The target is a protein known as nonstructural protein.

Target sequence: MIFKIFAIYDQKAGAYLPPFFLPTDGMATRTFSDCVNKEDHQFHAHPADYTLFGLGEFDDETAAIIPFEVVKSYGTGVEFIDQPPPEI

Starting minibinder sequence: MSEEEKKALLDIFEFQVDRIEEALEKGEISDEEFVKILLFLFRHNMEALGDEKIEEIYEIFIERFERFLRKRS

Backbone model:
């Protein structure tokens, strides 16, 4: 099976959290959104400090790791907070 | 790794399983694919956090695997 590789960058630590794997980008963005919107979660407290990246693919049958030529940014936690009320 | 980061990783594990349970219910993945992904996630978390969070990782795995089995009975 081919997994996509994701990592969350912690801007204050200057480092990535350990990578995690899911079959699709949609699953990963939904996972990150759930963390950001969980009230007792570190990502909820400091959403601007965390950025979701796609790094590449992993084949669990061959152990092949295929990096993307360019890492894919899905945005910071701020972009995944439940939409604020319209200011209008 | 801080306790806050360990908690974040455990939350990620549970949310990852939520996503594949949803995909299974929608027919987007097979039973075999669900089990393969669940086992892969379990092994990954055991290697990343097992020394300190073995009980929490195991409890998540067992609950979700039993839930999967109940749906098939």
């Amino acid at each position: 099976m081919i997994f996509k590789i994701f990592a969350i960058y912690d801007q204050k630590a200057g480092a990535y959290l350990p990578p995690f794997f899911l079959p699709t980008d949609g699953m990963a963005t939904r996972t990150f959104s759930d963390c950001v919107n969980k009230e007792d979660h570190q990502f909820h407290a400091h959403p601007a400090d965390y950025t979701l990246f796609g790094l590449g693919e992993f084949d669990d049958e061959t152990a092949a790791i295929i990096p993307f030529e360019v890492v894919k940014s899905y945005g910071t936690g701020v972009e995944f907070i439940d939409q604020p009320p319209p200011e209008i | 790794m801080s306790e806050e980061e360990k908690k974040a990783l455990l939350d990620i594990f549970e949310f990852q399983v939520d996503r594949i349970e949803e995909a299974l219910e929608k027919g987007e993945i097979s039973d075999e694919e669900f089990v393969k992904i669940l086992l892969f996630l379990f092994r990954h978390n055991m290697e990343a956090l097992g020394d300190e969070k073995i009980e929490e990782i195991y409890e998540i795995f067992i609950e979700r695997f039993e839930r999967f089995l109940r749906k098939r009975s």

All structures and binding outcomes described here are computed predictions, not measurements.

The first design applies p.Asp11Phe, p.Gln16Glu, p.Glu33Ala and p.His44Lys to the starting binder, our initial baseline, and is predicted to bind far worse. In the baseline, binder Asp11 forms a salt bridge with target Lys38, Glu33 rests on target Met1, and Gln16 and His44 hydrogen-bond to the target backbone at Phe21 and Pro19, respectively. The variant cannot be placed reliably, so we cannot tell which change matters most.

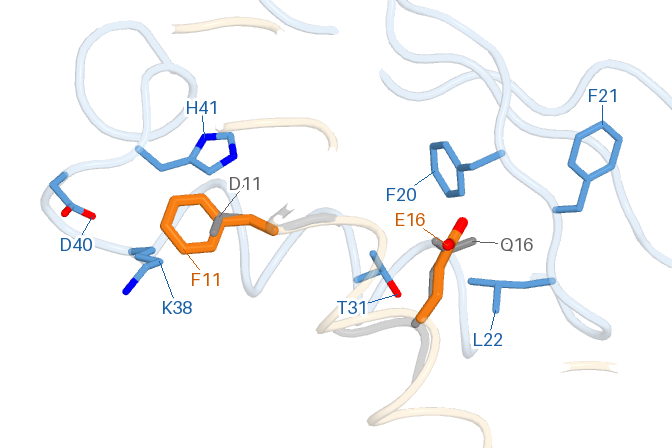
Binder p.Gln16Glu and p.Asp11Phe near target Phe20, Phe21, Lys38 and His41, with old side chains in gray, new ones in orange and target residues in blue. These views use one predicted model apiece and draw its polar contacts as dashes; the text goes by what most predictions agree on, which may be fewer bonds.

Combining p.Arg19Asn, p.Phe40Leu, p.His44Asn and p.Ile62Leu gives a poorer predicted binder. The mutations remove the arginine that pairs with target Asp34, the ring lying against target Phe3, Phe21 and Phe58, and the histidine bonded to target Pro19. Binder Ile62 has no consistent contact to lose. The new binding geometry is uncertain, and no single mutation can be blamed.

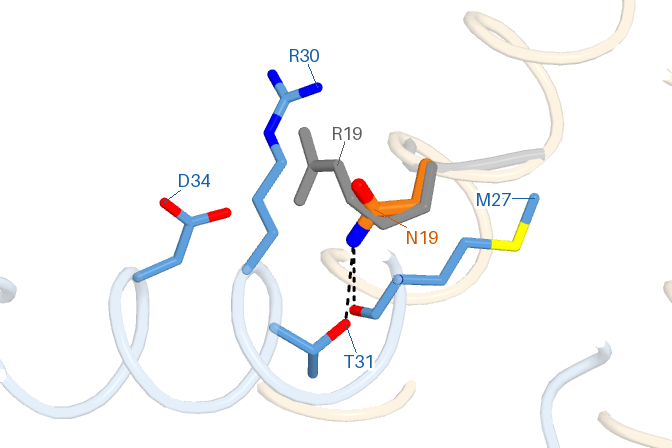
Binder p.Arg19Asn beside target Met27, Arg30, Thr31 and Asp34.

With p.Ile12Leu, p.Phe15Val, p.Ile37Trp and p.Phe40Val, the design is far inferior by the score. All four sites provide nonpolar packing in the baseline: binder Ile12 meets target Phe20, Phe15 covers the target helix around Thr31, and Ile37 and Phe40 share target Phe3. Reshaping them together may spoil the fit, although no dependable model of the complex emerges to show how.

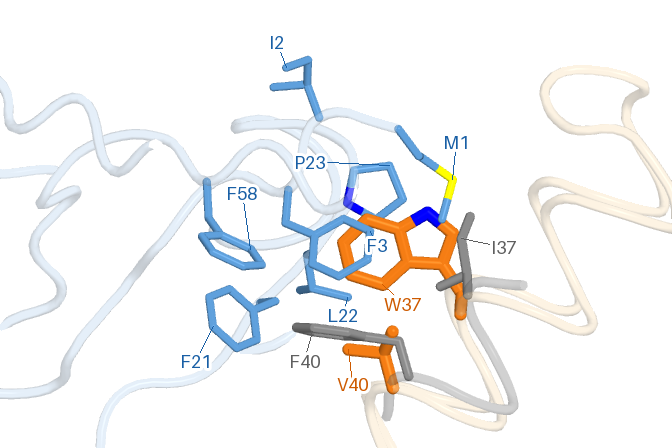
Binder p.Ile37Trp and p.Phe40Val with target Met1, Phe3, Phe21, Pro23 and Phe58.

The design carrying p.Met1Gln, p.Phe15Ser, p.Arg19Asn and p.Ile29Leu is a better predicted binder. Binder Ser15 stays against target Thr31 and Asp34, giving up Cys35 but adding a hydrogen bond to Asp34. At binder position 19, arginine pairs with target Asp34 but lies near the like-charged Arg30; neutral asparagine instead hydrogen-bonds to target Arg30 and Thr31. Binder Gln1 loses the contact with target Pro18, while Leu29 grazes target Met27. Small polar groups plausibly suit this polar face of the target helix, though their effect is not isolated. All four mutations enter the baseline.

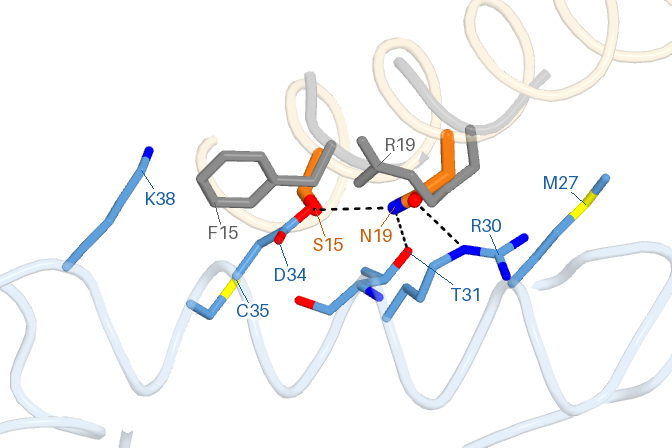
Binder p.Arg19Asn and p.Phe15Ser along target Met27, Arg30, Thr31, Asp34 and Cys35.

Adding p.Ala8Gly and p.His44Phe yields a design predicted to bind worse. Binder Ala8 sits against target Phe43, whereas glycine only brushes target His41. Binder Phe44 still meets target Phe21, but its ring cannot hydrogen-bond to the backbone of target Pro19. Other contacts also disappear, including the hydrogen bond from binder Asp11 to target His41. Glycine's low helix propensity may contribute too.

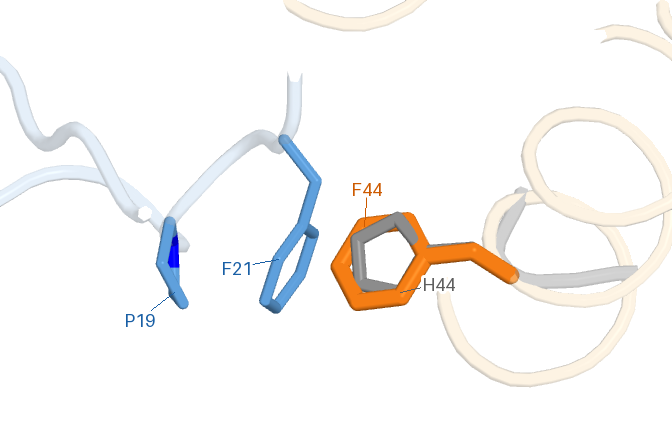
Binder p.His44Phe next to target Pro19 and Phe21.

Next come p.Asp11Glu, p.Ser15Thr, p.Asn19Lys and p.Phe40Tyr, which make a much poorer predicted binder. Baseline residues 11, 15 and 19 form polar contacts with target Lys38, Asp34 and Arg30, respectively. Lysine would return positive charge to the vicinity of target Arg30, and tyrosine would bring a hydroxyl among the target's phenylalanines. Both explanations are tentative, because the variant's placement is unresolved.

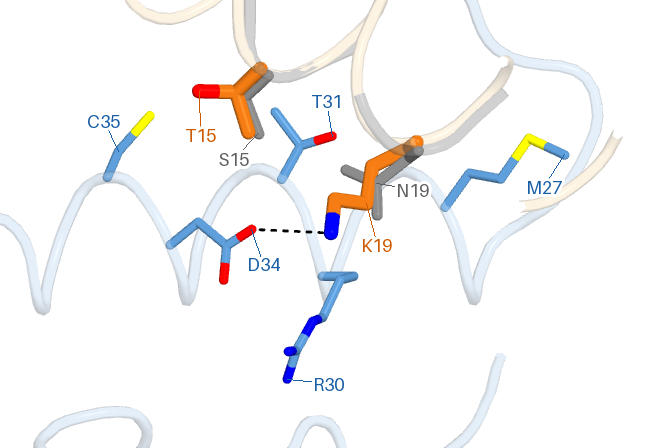
Binder p.Asn19Lys and p.Ser15Thr with target Arg30, Thr31 and Asp34.

The set p.Ala8Thr, p.Gln16Leu, p.Glu33Asp and p.His44Phe is far inferior by the score. No trustworthy arrangement is found, but chemistry offers a clue: leucine and phenylalanine side chains cannot make the hydrogen bonds that binder Gln16 and His44 form with the target backbone. Packing against target Phe43 and Met1 may also suffer from the other two mutations.

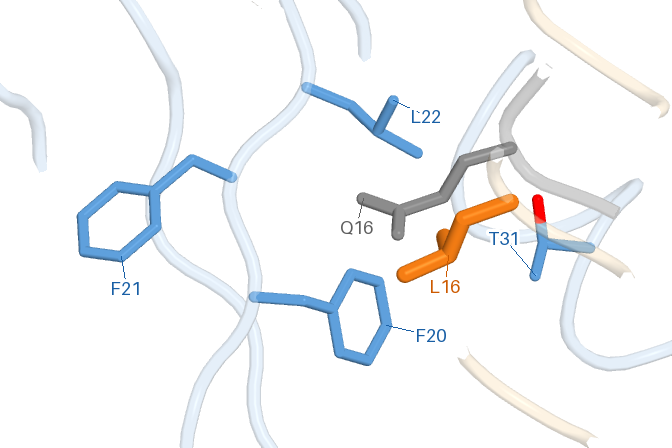
Binder p.Gln16Leu near target Phe20, Phe21, Leu22 and Thr31.

A design with p.Ala8Gly, p.Ile12Ala, p.Gln16Glu and p.Leu29Pro is predicted to bind much worse. The first two mutations trim side chains that meet target Phe43 and Phe20. Charged glutamate lacks glutamine's hydrogen-bond donor, and proline constrains the binder loop near target Met27. Any of these could matter, as the new contacts cannot be assigned.

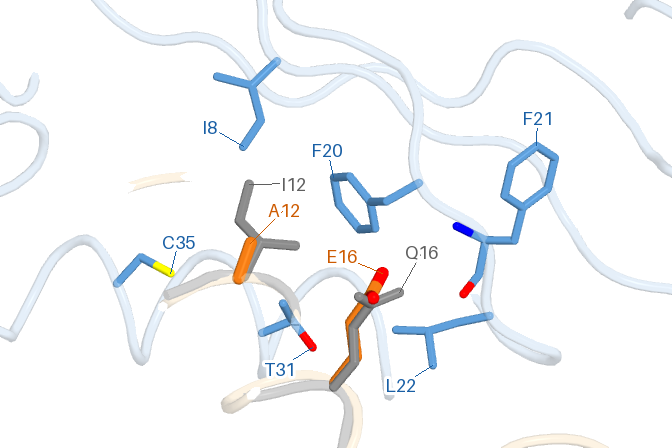
Binder p.Gln16Glu and p.Ile12Ala, overlaid on the baseline's pose, with target Ile8, Phe20, Phe21 and Leu22.

Introducing p.Ile12Val, p.Ser15Glu, p.Glu33Gly and p.Phe40Tyr produces a far poorer predicted binder. Binder Ser15 hydrogen-bonds to target Asp34, so glutamate here would probably set two negative charges together. Valine and glycine also offer less surface to target Phe20 and Met1, and tyrosine adds polarity near target Phe3. The modelled complex is too uncertain to separate these possibilities.

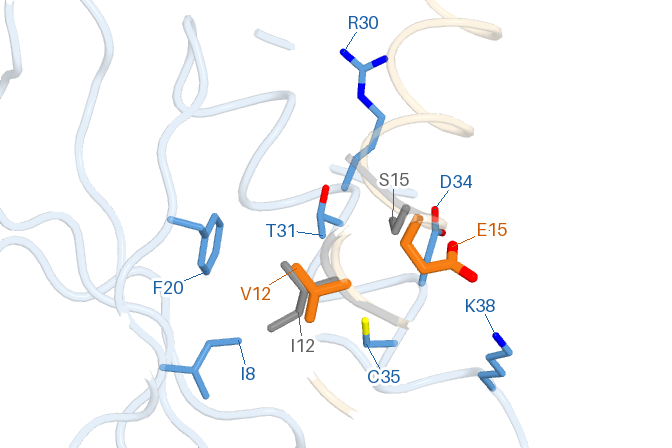
Binder p.Ser15Glu and p.Ile12Val among target Phe20, Thr31, Asp34 and Cys35.

Together, p.Gln1Glu, p.Glu4Arg, p.Ala8Arg and p.His44Arg leave the design greatly inferior by the score. In the baseline, binder positions 1 and 4 have little contact with the target. Suspicion therefore falls on the long, charged arginines replacing alanine beside target Phe43 and histidine beside target Pro19 and Phe21, although there is no reliable geometry to check.

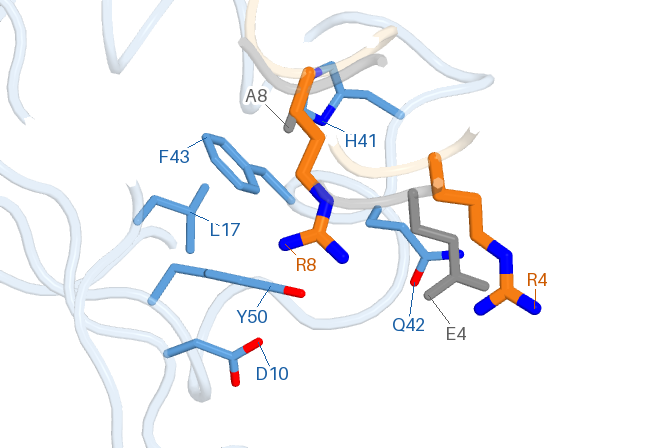
Binder p.Ala8Arg and p.Glu4Arg near target His41, Gln42 and Phe43.

The pair p.Glu22Arg and p.Lys36Arg gives a design that is superior by the score. Neither original residue has a persistent target contact in the baseline. Binder Arg36 now lies against target Met1 and forms salt bridges with target Asp60 and Glu61, an acidic loop well suited to its broad guanidinium group. Binder Arg22 contacts target Arg30 despite their shared charge. The salt bridges are the likelier benefit, but the mutations are only seen together, and both join the baseline.

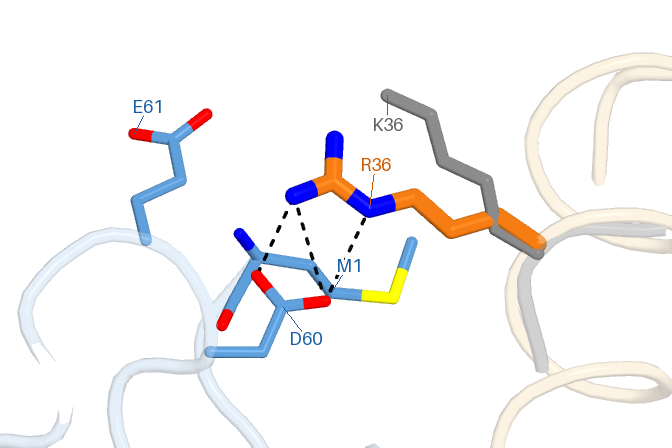
Binder p.Lys36Arg with target Met1, Asp60 and Glu61.

On this baseline, p.Lys7Glu, p.Ile12Val, p.Gln16Ile and p.Arg22Lys make a much poorer predicted binder. Binder Lys7 forms a salt bridge with target Asp40, which charge reversal could turn into repulsion. The other mutations shrink a side chain on target Phe20, remove the amide bonded to target Phe21, and alter the neighbor of target Arg30. Where the variant sits remains unclear.

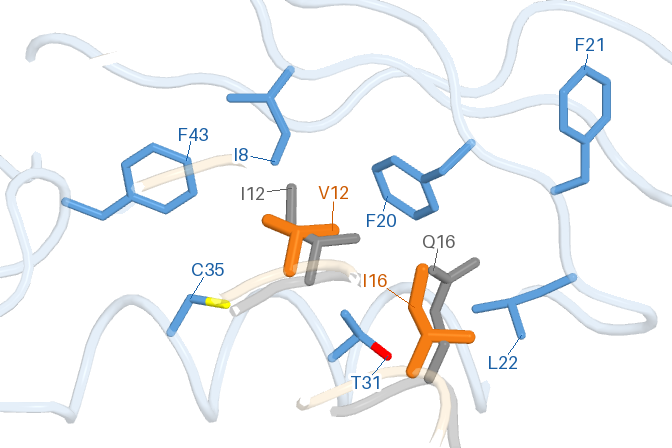
Binder p.Ile12Val and p.Gln16Ile beside target Ile8, Phe20, Phe21 and Leu22.

With p.Glu5Ser and p.His44Asn, the design is predicted to bind far worse. Binder position 5 has only glancing contacts before and after. Binder Asn44 still touches target Phe21 but loses the hydrogen bond to target Pro19, and the salt bridge between binder Lys7 and target Asp40 also goes. Asparagine can donate a hydrogen bond, so its shorter reach may be the difficulty.

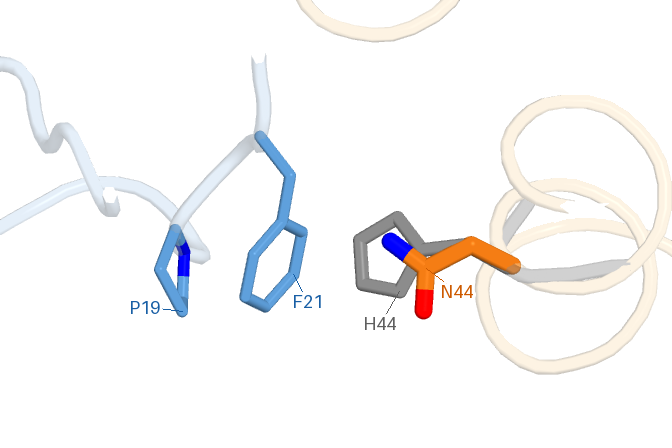
Binder p.His44Asn alongside target Pro19 and Phe21.

The combination of p.Ile37Met and p.His44Trp is far inferior by the score. Binder Met37 retains contact with target Met1, Phe3 and Pro23, and Trp44 preserves the hydrogen bond to target Pro19. Elsewhere, binder Lys7 loses its salt bridge, while hydrogen bonds to target Thr31 and Met27 appear. These contacts do not explain so large a decline.

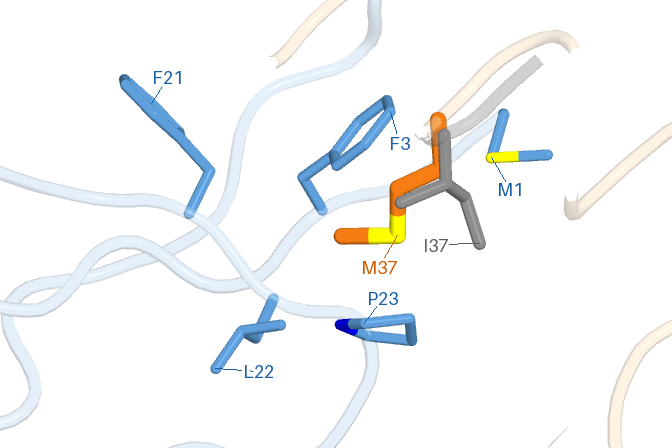
Binder p.Ile37Met with target Met1, Phe3 and Pro23.

Applying p.Glu4Leu, p.Arg36Phe, p.Ile37Glu and p.Phe40Met results in a much poorer predicted binder. Phenylalanine cannot replace the salt bridges from binder Arg36 to target Asp60 and Glu61. Glutamate would bring charge to the nonpolar patch around target Phe3 and Pro23, while methionine removes a ring facing target Phe21. These are plausible costs, but the variant adopts no well-defined position.

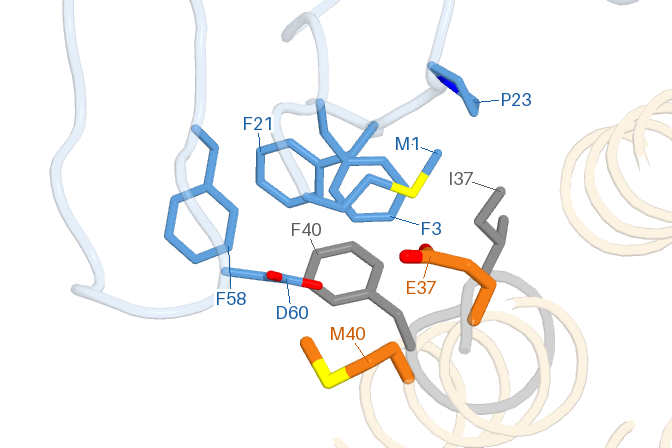
Binder p.Ile37Glu and p.Phe40Met near target Phe3, Phe21, Pro23, Phe58 and Asp60.

The design bearing p.Ala8Gly, p.Ser15Gln, p.Gln16Phe and p.His44Ala is predicted to bind much worse. It lacks the side chains that bond to the target backbone at Pro19 and Phe21, drops the methyl group against target Phe43, and lengthens the residue facing target Asp34. Lost backbone recognition is a reasonable guess, though the new interface cannot be modelled with confidence.

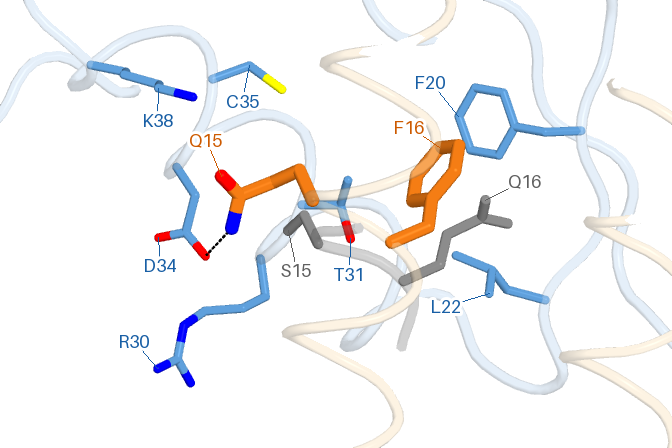
Binder p.Gln16Phe and p.Ser15Gln with target Phe20, Leu22, Thr31 and Asp34.

Pairing p.Gln1Tyr with p.Lys26Asp makes the design inferior by the score. Binder Tyr1 rests on target Pro18, which glutamine only skims, and Asp26 loses a faint contact with target Ile88. Binder Asn19 gains a hydrogen bond to target Asp34 but loses its packing against target Met27. This mixed exchange offers no clear explanation.

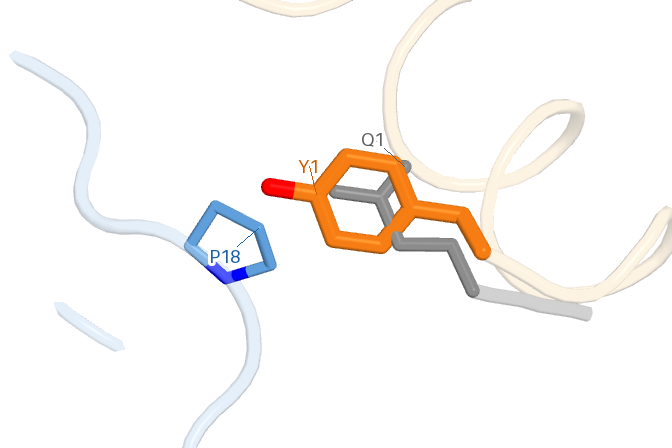
Binder p.Gln1Tyr beside target Pro18.

With p.Ile12Leu, p.Ile37Ser, p.Phe40Leu and p.Ala48Val, the design is predicted to bind better. Binder Leu12 keeps target Phe20 and also reaches target Ile8, Thr31 and Cys35, while Val48 gains target Pro18. The smaller binder Ser37 retains only target Phe3, and Leu40 keeps target Phe3 and Phe21 but not Phe58. Elsewhere, binder Glu5 and Leu9 settle against target Leu17, the backbone of Ala8 takes over from Asp11 in hydrogen-bonding to target His41, and binder Ser15 loses some packing.

Broader nonpolar contact at binder positions 12 and 48 may outweigh the losses. However, p.Ile12Leu and p.Phe40Leu each appear in a poorer design above, so the credit belongs to the combination. All four mutations are kept.

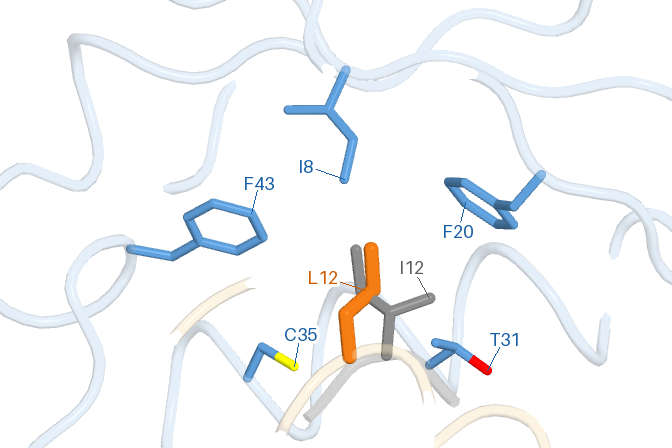
Binder p.Ile12Leu among target Ile8, Phe20, Thr31, Cys35 and Phe43.

This design is the best overall, a far better predicted binder than the start, with a confidently modelled interface. It carries p.Met1Gln, p.Ile12Leu, p.Phe15Ser, p.Arg19Asn, p.Glu22Arg, p.Ile29Leu, p.Lys36Arg, p.Ile37Ser, p.Phe40Leu and p.Ala48Val.

Final sequence: QSEEEKKALLDLFESQVDNIERALEKGELSDEEFVRSLLLLFRHNMEVLGDEKIEEIYEIFIERFERFLRKRS

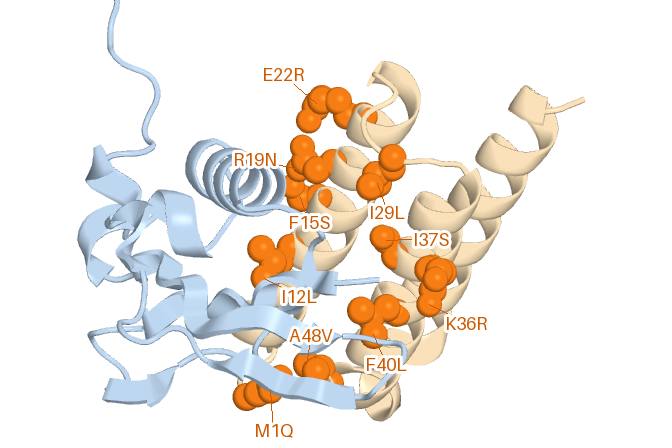
The whole final complex, with the target in pale blue, the binder in pale orange and side chains that differ from the start as orange spheres.

What, then, does this target want? Along the binder's first helix, the predictions favor alanine at position 8 against target His41, a substantial aliphatic residue such as leucine at 12 against target Ile8 and Phe20, and glutamine at 16 beside target Phe20 and Leu22. Small, neutral hydrogen-bonding residues, serine at 15 and asparagine at 19, suit target Thr31 and Asp34, and lysine at 7 complements target Asp40.

Along the second helix, they favor arginine at 36 for target Asp60 and Glu61, nonpolar residues at 40 for target Phe3 and Phe21 and at 48 for target Pro18, and histidine at 44 for the backbone of target Pro19. Binder position 37 can be as small as serine in this setting.

The predictions disfavor every design that replaces binder Ala8, Gln16 or His44, even when tryptophan at 44 preserves the hydrogen bond. They also argue against negative charge at binder positions 7, 15 and 37 and positive charge at 19. Since every design changes several residues, these preferences are inferred from combinations and may depend on the surrounding sequence.